# A nanobody against Culicoides sonorensis CSON002121

A positively charged arginine sits on a loop of CSON002121, a protein from the biting midge Culicoides sonorensis. That loop, with its leucine and valine, leads into a helix, and together with a lysine on another helix they form the site studied here. The binder is a 112-residue nanobody.

Target sequence, possibly one domain of the protein: MFTSHLFTPEINDVRFNIRVLGMTDSYFIYIGQSECEIFDSLALAMKVPSNNEVVKTTIIESGDSTAEDIAFKLTKKLGKPVYLSCSGIEDRLVIQPGVINYIFNEVVPKLT

Starting nanobody: EVQLVESGGGLVQAGGSLRLSCVASGISSFTYQNAWYRQPPGNERDWVATIDDDEAALADSVKGRFTVSRDNAKNTLYLQMNSLEPEDTATYYCWDWDEVIWGQGTLVTVSS

Predicted complex (target, then binder):
Amino acid sequence: MFTSHLFTPEINDVRFNIRVLGMTDSYFIYIGQSECEIFDSLALAMKVPSNNEVVKTTIIESGDSTAEDIAFKLTKKLGKPVYLSCSGIEDRLVIQPGVINYIFNEVVPKLT
Amino acid sequence: EVQLVESGGGLVQAGGSLRLSCVASGISSFTYQNAWYRQPPGNERDWVATIDDDEAALADSVKGRFTVSRDNAKNTLYLQMNSLEPEDTATYYCWDWDEVIWGQGTLVTVSS
Repeated sequence: MFTSHLFTPEINDVRFNIRVLGMTDSYFIYIGQSECEIFDSLALAMKVPSNNEVVKTTIIESGDSTAEDIAFKLTKKLGKPVYLSCSGIEDRLVIQPGVINYIFNEVVPKLT
Repeated sequence: EVQLVESGGGLVQAGGSLRLSCVASGISSFTYQNAWYRQPPGNERDWVATIDDDEAALADSVKGRFTVSRDNAKNTLYLQMNSLEPEDTATYYCWDWDEVIWGQGTLVTVSS
């Protein structure tokens, strides 16, 4: 069974699309600016079956660890593997905090 | 269990100053990104400031009046608010990136 969600928040005067595909045992999440969606990063986070620790890995490199770090925290919260792609949130001080806050306070509750 | 506790709010006259504190308890520490948000009465939560290592950013509406800092030895985040205006009246919340949690807030009321 597949579920699909689209969220379109405006954060610090920038509009984002957050696209969530819920799959049987995993999530795919895309985060990008509404006017210029770019798919140039991809990370996976998942729990190790033997000890429940979360590990993260890079599938498509983007030059920083933003996608990996977000996927890691989402897998810890959701308990399922998360594939995550993001673009347009490189500003760690002004943009990222608002986007991450929105995801955990508005998106995650809709998935659980 | 990790908790964030804000303090230092209160009633102050326009032009005055307040220093807000946010103390982390439990096993968490302020090692990555922290932020201050505020929620004016009847409005949405607005970003105020972010601090990451030795970099900081502030919302345009508070630049030159507010300063964000933290003391990692005390696990404490600070917001120094000077030249307060009635528009600064809000409940102020601190936020922690690692635990993705909010404090319960401290009310600041600025009277004219």

All structures and outcomes here come from computer prediction, and none has been measured. Residues are numbered sequentially along each chain, without an antibody numbering scheme. Each design is compared with its parent, the best design up to that point.

At the start, the nanobody's CDR1 and CDR2 meet the target's loop at R92 and L93, and framework W47 rests against the target's V94. CDR3 and nearby framework residues cover the target's K73 and its helix from P97 to F104.

## CDR3 and the helices

Q: What does W95→Y, at the base of CDR3, do?

A: The design is predicted to bind more weakly. The binder's W95 lies against the target's P97 and I100, and with tyrosine the complex can no longer be modelled with confidence. A single ring may cover this nonpolar patch less well than tryptophan's fused pair. The parent stays.

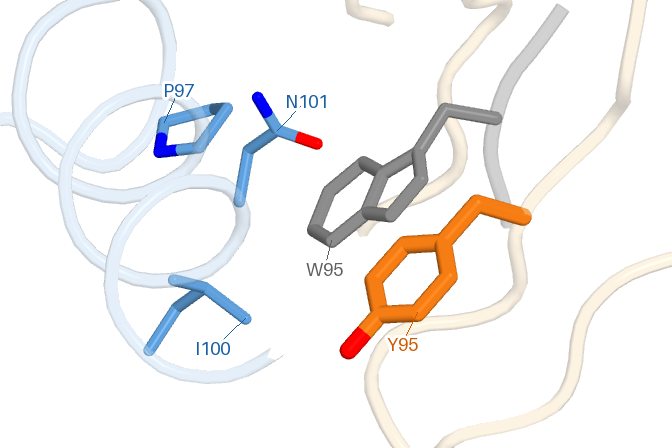
W95→Y beside the target's P97, I100 and N101, with the old side chain gray, the new one orange and target residues blue, as in all the close-ups. Throughout, dashed lines are the polar contacts of just the one model drawn; some don't hold up in repeat predictions, and the text doesn't count them.

Q: What about the same exchange further along CDR3, W97→Y?

A: Predicted binding is much tighter, and this design becomes the parent. The tryptophan touches the target's D69, K73 and I100. Tyrosine keeps the K73 and I100 contacts and adds a backbone hydrogen bond to K73. The binder's Y37 trades its hydrogen bond to the target's G98 backbone for one to N101, which the binder's W95 now bonds as well. The binder's V100 reaches the target's K73, while its D98 loses a salt bridge there. A less bulky residue probably lets CDR3 settle better against the helices.

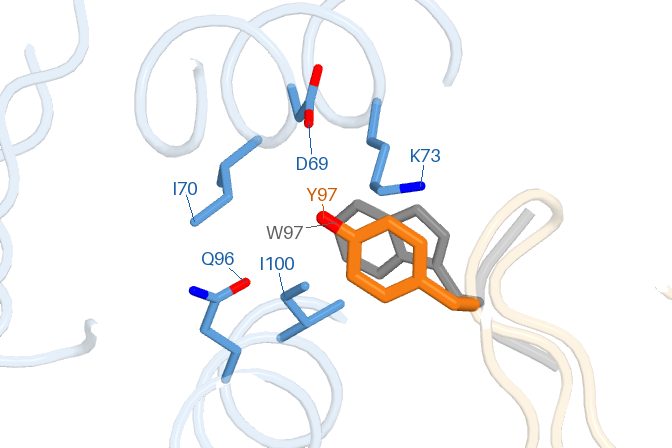
W97→Y among the target's D69, I70, K73, Q96 and I100.

## CDR2, the arginine loop and the edges of the site

Q: How does the CDR2 pair D52→E/A56→T fare?

A: It is predicted to bind about as tightly as the parent, which is kept. Glutamate preserves the salt bridge to the target's R92 and adds contact with L93, while threonine only grazes L93, as alanine does. The charge pairing appears to tolerate a longer acid.

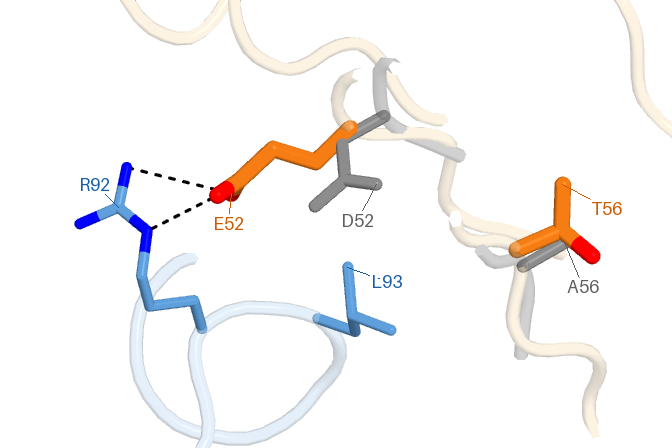
D52→E/A56→T next to the target's R92 and L93.

Q: What follows from Y97→S/D98→P in CDR3?

A: Predicted binding hardly changes, so the parent stays. Both old residues make backbone hydrogen bonds to the target's K73, and the tyrosine also leans on K73 and I100. Their replacements merely brush this surface. Meanwhile the binder's Q33 gains contact with the target's R92 and a hydrogen bond to Q96, and the binder's E99 pairs with the target's K76. These gains may offset the losses, and an aromatic ring at binder position 97 seems dispensable.

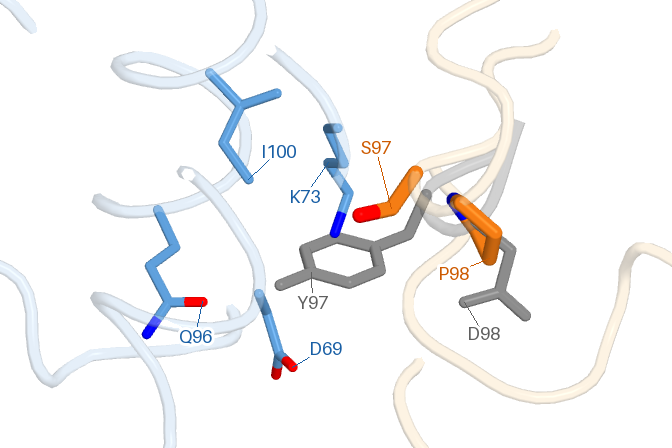
Y97→S/D98→P near the target's D69, K73, Q96 and I100.

Q: What is the effect of A56→P in CDR2?

A: This design is predicted to bind far more weakly and is set aside. Both residues only skim the target's L93, so local contacts do not explain it. Further off, the binder's W95 loses its hydrogen bond to the target's N101, and its Y97 and D98 lose their backbone bonds to K73. Proline restricts the backbone and has no amide hydrogen, so it may distort CDR2 and shift the whole nanobody.

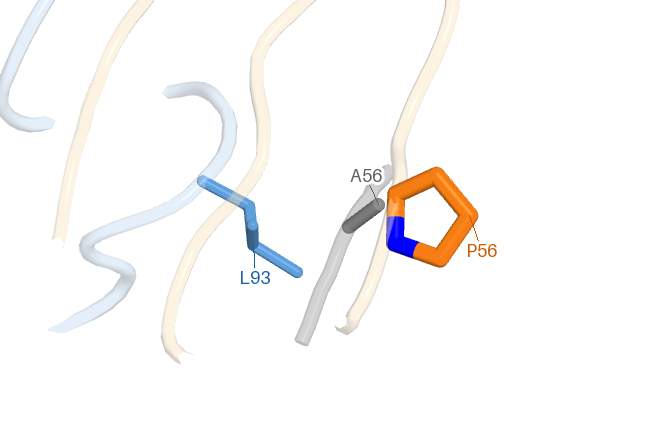
A56→P beside the target's L93.

Q: What happens with Y32→D/D52→K, in CDR1 and CDR2?

A: Weaker binding is predicted, and the parent stays. The binder's D52 forms a salt bridge with the target's R92, whereas lysine puts a positive charge beside that arginine. The new D32 forms its own bridge to R92, from a position that had no stable contact. Charge repulsion is a plausible cause of the decline, though the two mutations are not separated.

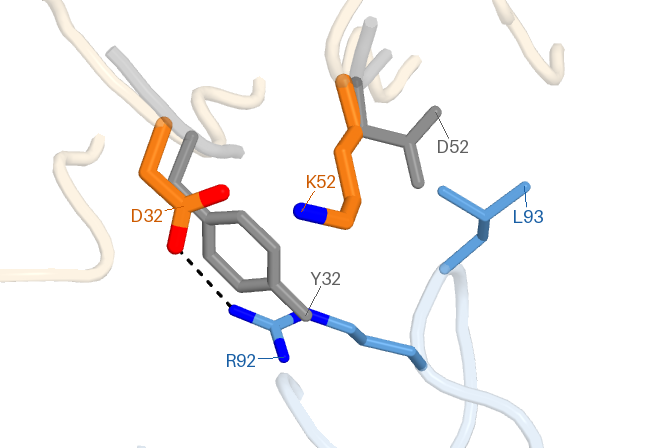
Y32→D/D52→K around the target's R92 and L93.

Q: How does Y32→G/E55→R, in the same two loops, compare?

A: Predicted binding is essentially unchanged, and neither mutation is kept. Binder position 32 makes no lasting contact either way. Arginine at 55 lies against the target's L93 as glutamate does, probably through the carbon chain both possess. The binder's Y37 and W102 gain contacts with the target's N101 and N105, while its W95 and Y97 lose some hold on the helices.

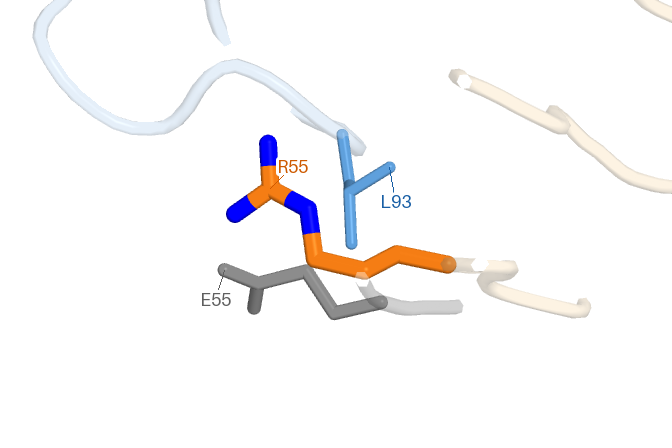
E55→R beside the target's L93.

## The middle of the binding face

Q: What does W95→Y do in a parent that carries Y97?

A: The design is predicted to bind much more weakly and is dropped. Here the binder's W95 touches the target's P97 and N101 and forms a hydrogen bond to N101. Tyrosine again leaves no reliable model of the complex. Although it is aromatic and can donate a hydrogen bond, it apparently cannot stand in for tryptophan's shape.

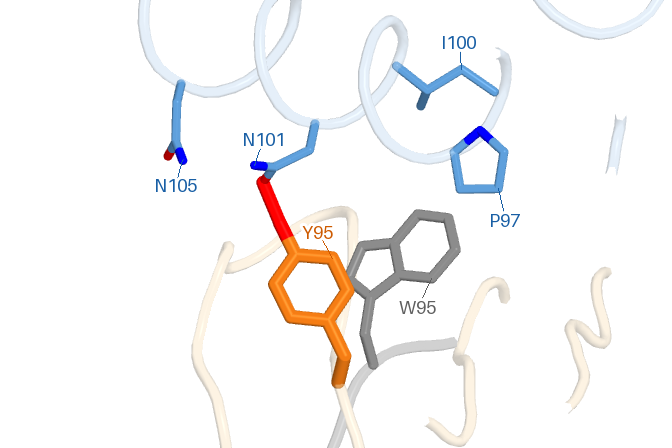
W95→Y near the target's P97, I100, N101 and N105.

Q: What comes of Q33→L in CDR1?

A: Tighter binding is predicted, making this the new parent. Glutamine forms a hydrogen bond to the backbone of the target's R92, and leucine replaces it with packing against that residue. Arginine has a nonpolar stem, and the target's L93 and P97 lie close by, so a compact hydrophobic side chain may be worth more here than the hydrogen bond.

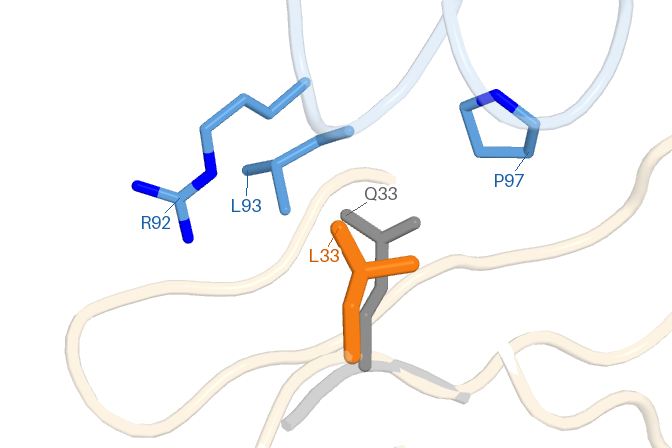
Q33→L among the target's R92, L93 and P97.

Q: And if leucine goes into CDR2, as T50→L?

A: Predicted binding falls sharply, so threonine stays. The binder's T50 both touches the target's L93 and forms a hydrogen bond to its backbone. Leucine reaches L93, V94 and P97 but cannot make that bond. Other contacts shift too: the binder's L33 moves from the target's R92 to P97, and its W95 loses N101. The larger side chain probably crowds a spot that suits a small polar one.

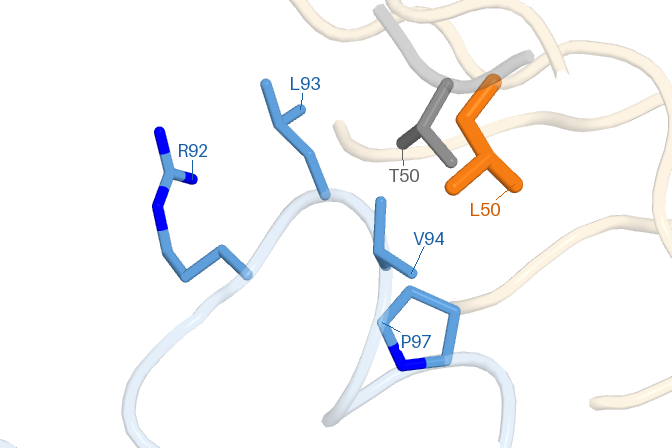
T50→L against the target's R92, L93, V94 and P97.

Q: Does D53→G in CDR2 alter binding?

A: The prediction is much the same as for the parent, which remains. Neither residue holds a contact with the target, so this acid appears to contribute little. A salt bridge appears between the binder's E99 and the target's K76, without a clear benefit.

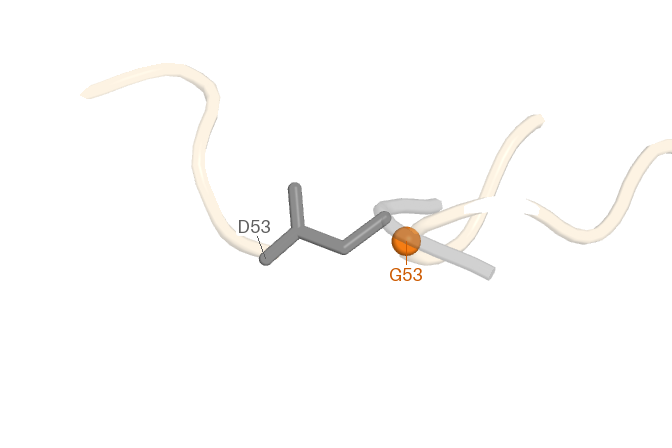
D53→G, with no target residue near enough to be drawn.

Q: What is the result of W95→L in CDR3?

A: Far weaker binding is predicted, and the parent is kept. In this parent the tryptophan spans the target's P97, I100 and N101 and forms a hydrogen bond to N101. With leucine, the nanobody cannot be placed confidently. Taken with the tyrosine designs, this suggests that the position needs the broad indole ring, and that hydrophobicity alone is insufficient.

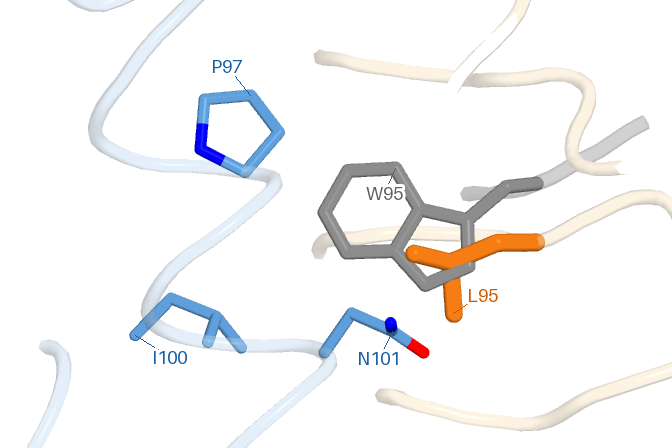
W95→L beside the target's P97, I100 and N101.

## The CDR loops around R92 and P97

Q: How does S29→I/D52→E, in CDR1 and CDR2, turn out?

A: Predicted binding stays level, and the parent is unchanged. Binder position 29 has no consistent target contact as serine or isoleucine. Glutamate at 52 keeps the salt bridge to the target's R92 but lacks the L93 contact that aspartate makes in this parent. The binder's Y97 and E99 gain polar contacts with the target's Q96 and K76, to no evident advantage.

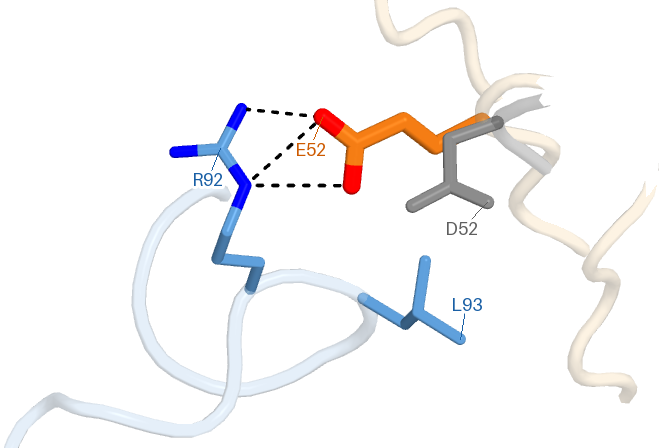
D52→E next to the target's R92 and L93.

Q: What does Y32→Q/Y97→N do in CDR1 and CDR3?

A: This design is predicted to bind more tightly and becomes the parent. In the outgoing parent, the binder's Y32 touches and hydrogen-bonds the target's R92, while its Y97 bonds to D69 and K73 and rests on K73 and I100. All of that goes: Q32 has no stable contact, and N97 lies against the target's P97.

The binder's L33 shifts from the target's R92 onto L93 and P97, and its W102 gains a hydrogen bond to N105, although W95 loses its P97 contact and its bond to N101. Removing the two rings may let the nanobody seat itself better, but neither mutation can be credited alone.

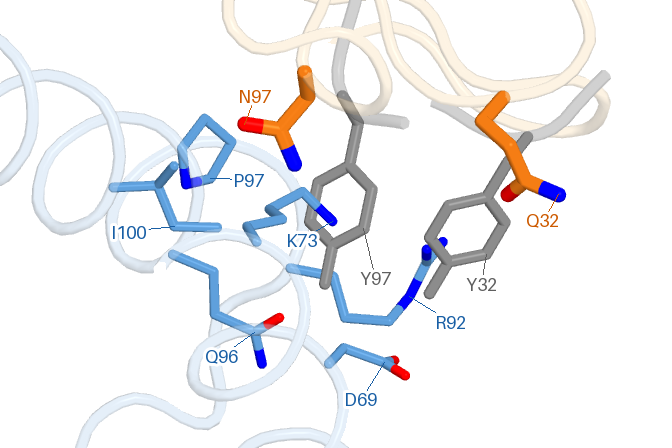
Y32→Q/Y97→N with the target's D69, K73, R92, Q96, P97 and I100.

Q: What does D52→E in CDR2 do by itself?

A: It makes no appreciable difference to predicted binding, so aspartate stays. Both acids form the salt bridge to the target's R92. This isolated mutation supports the idea that either length will serve, perhaps because arginine is flexible enough to meet both.

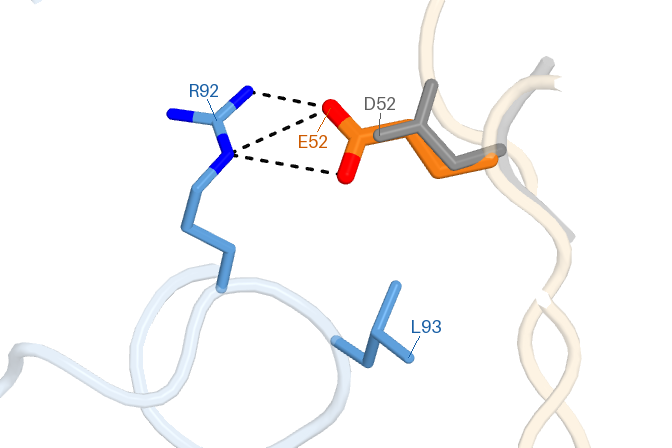
D52→E alone, near the target's R92 and L93.

Q: How does S29→I/A56→I, in CDR1 and CDR2, fare?

A: Binding is predicted to tighten, and both mutations pass into the new parent. Neither isoleucine makes a lasting target contact, and the alanine had only grazed the target's L93. The binder's V100 gains contact with the target's I100, but the contacts do not really explain the improvement. An effect on loop shape is possible. S29→I brought no gain alongside D52→E, which hints at A56→I, but the parent was different then.

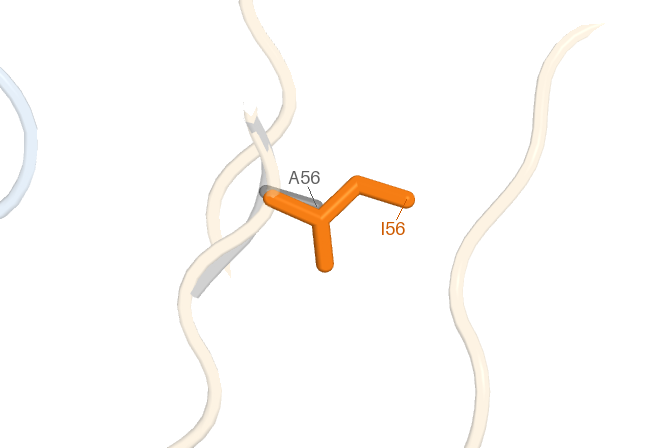
A56→I, with no target residue close enough to show.

Q: What follows from L33→M in CDR1?

A: The design is predicted to bind more weakly, and leucine is retained. The binder's L33 sits against the target's L93 and P97, whereas methionine touches R92 instead. The binder's Y37 also regains its hydrogen bond to the target's G98 backbone. Methionine is long and unbranched, like the original glutamine, and may fit this spot less snugly than leucine.

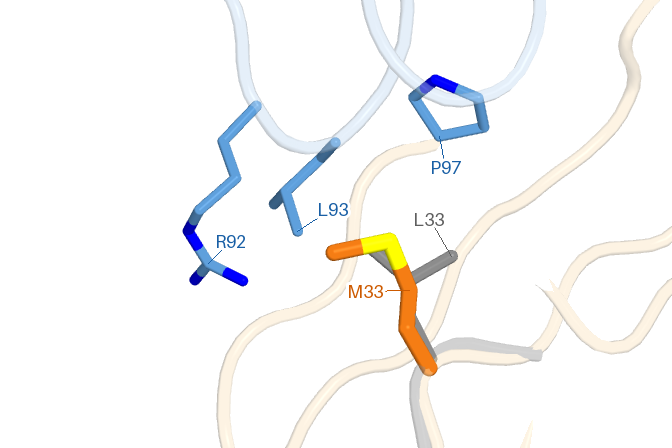
L33→M among the target's R92, L93 and P97.

Q: What is the outcome of T50→Q/D52→Y in CDR2?

A: A large loss of binding is predicted, and the parent stands. Glutamine keeps the hydrogen bond to the target's L93 backbone but packs against P97 in place of L93. Tyrosine touches and hydrogen-bonds R92, without the charge for a salt bridge. The binder's E55 loses its own bridge to R92, its L33 leaves L93, and its W47 leaves V94. Added bulk and lost charge could both contribute, and their shares are unknown.

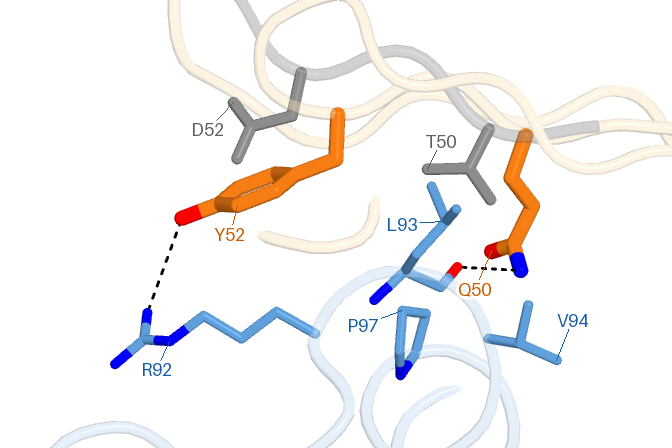
T50→Q/D52→Y against the target's R92, L93, V94 and P97.

## What the target wants

The best design overall carries S29→I/Y32→Q/Q33→L/A56→I/W97→N. It is predicted to bind much more tightly than the starting nanobody, and its interface is modelled with confidence.

Final nanobody: EVQLVESGGGLVQAGGSLRLSCVASGISIFTQLNAWYRQPPGNERDWVATIDDDEIALADSVKGRFTVSRDNAKNTLYLQMNSLEPEDTATYYCWDNDEVIWGQGTLVTVSS

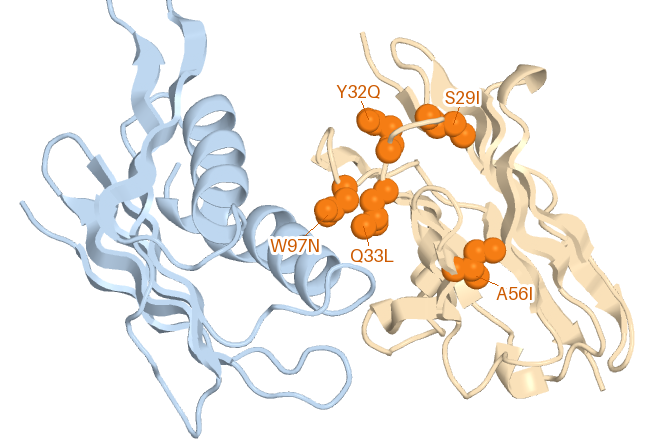
The whole final complex, with the target pale blue, the binder pale orange and the side chains that differ from the start as orange spheres.

Along the target's helix, the predictions favor tryptophan at binder position 95, against N101, and a side chain smaller than tryptophan at 97, where tyrosine and asparagine both feature in improved designs. The binder's Y37 and W102 hydrogen-bond the target's N101 and N105, and its V100 covers K73, I100 and F104, though these three binder positions were never varied.

At the target's loop, the predictions favor leucine at binder position 33, against L93 and P97, and a small hydrogen-bonding threonine at 50, facing the L93 backbone. Either acid serves at 52, opposite the target's R92. The binder's E55 also pairs with R92 in the final model, and its W47 covers V94. Binder positions 29, 32 and 53 appear more tolerant.

The predictions argue against tyrosine or leucine at binder position 95, methionine at 33, leucine at 50 and proline at 56. Designs with glutamine at 50, or with lysine or tyrosine at 52, also fare worse, though only paired mutations test these. Overall, the predictions favor a close fit to the loop and helix, with a negative charge facing the arginine.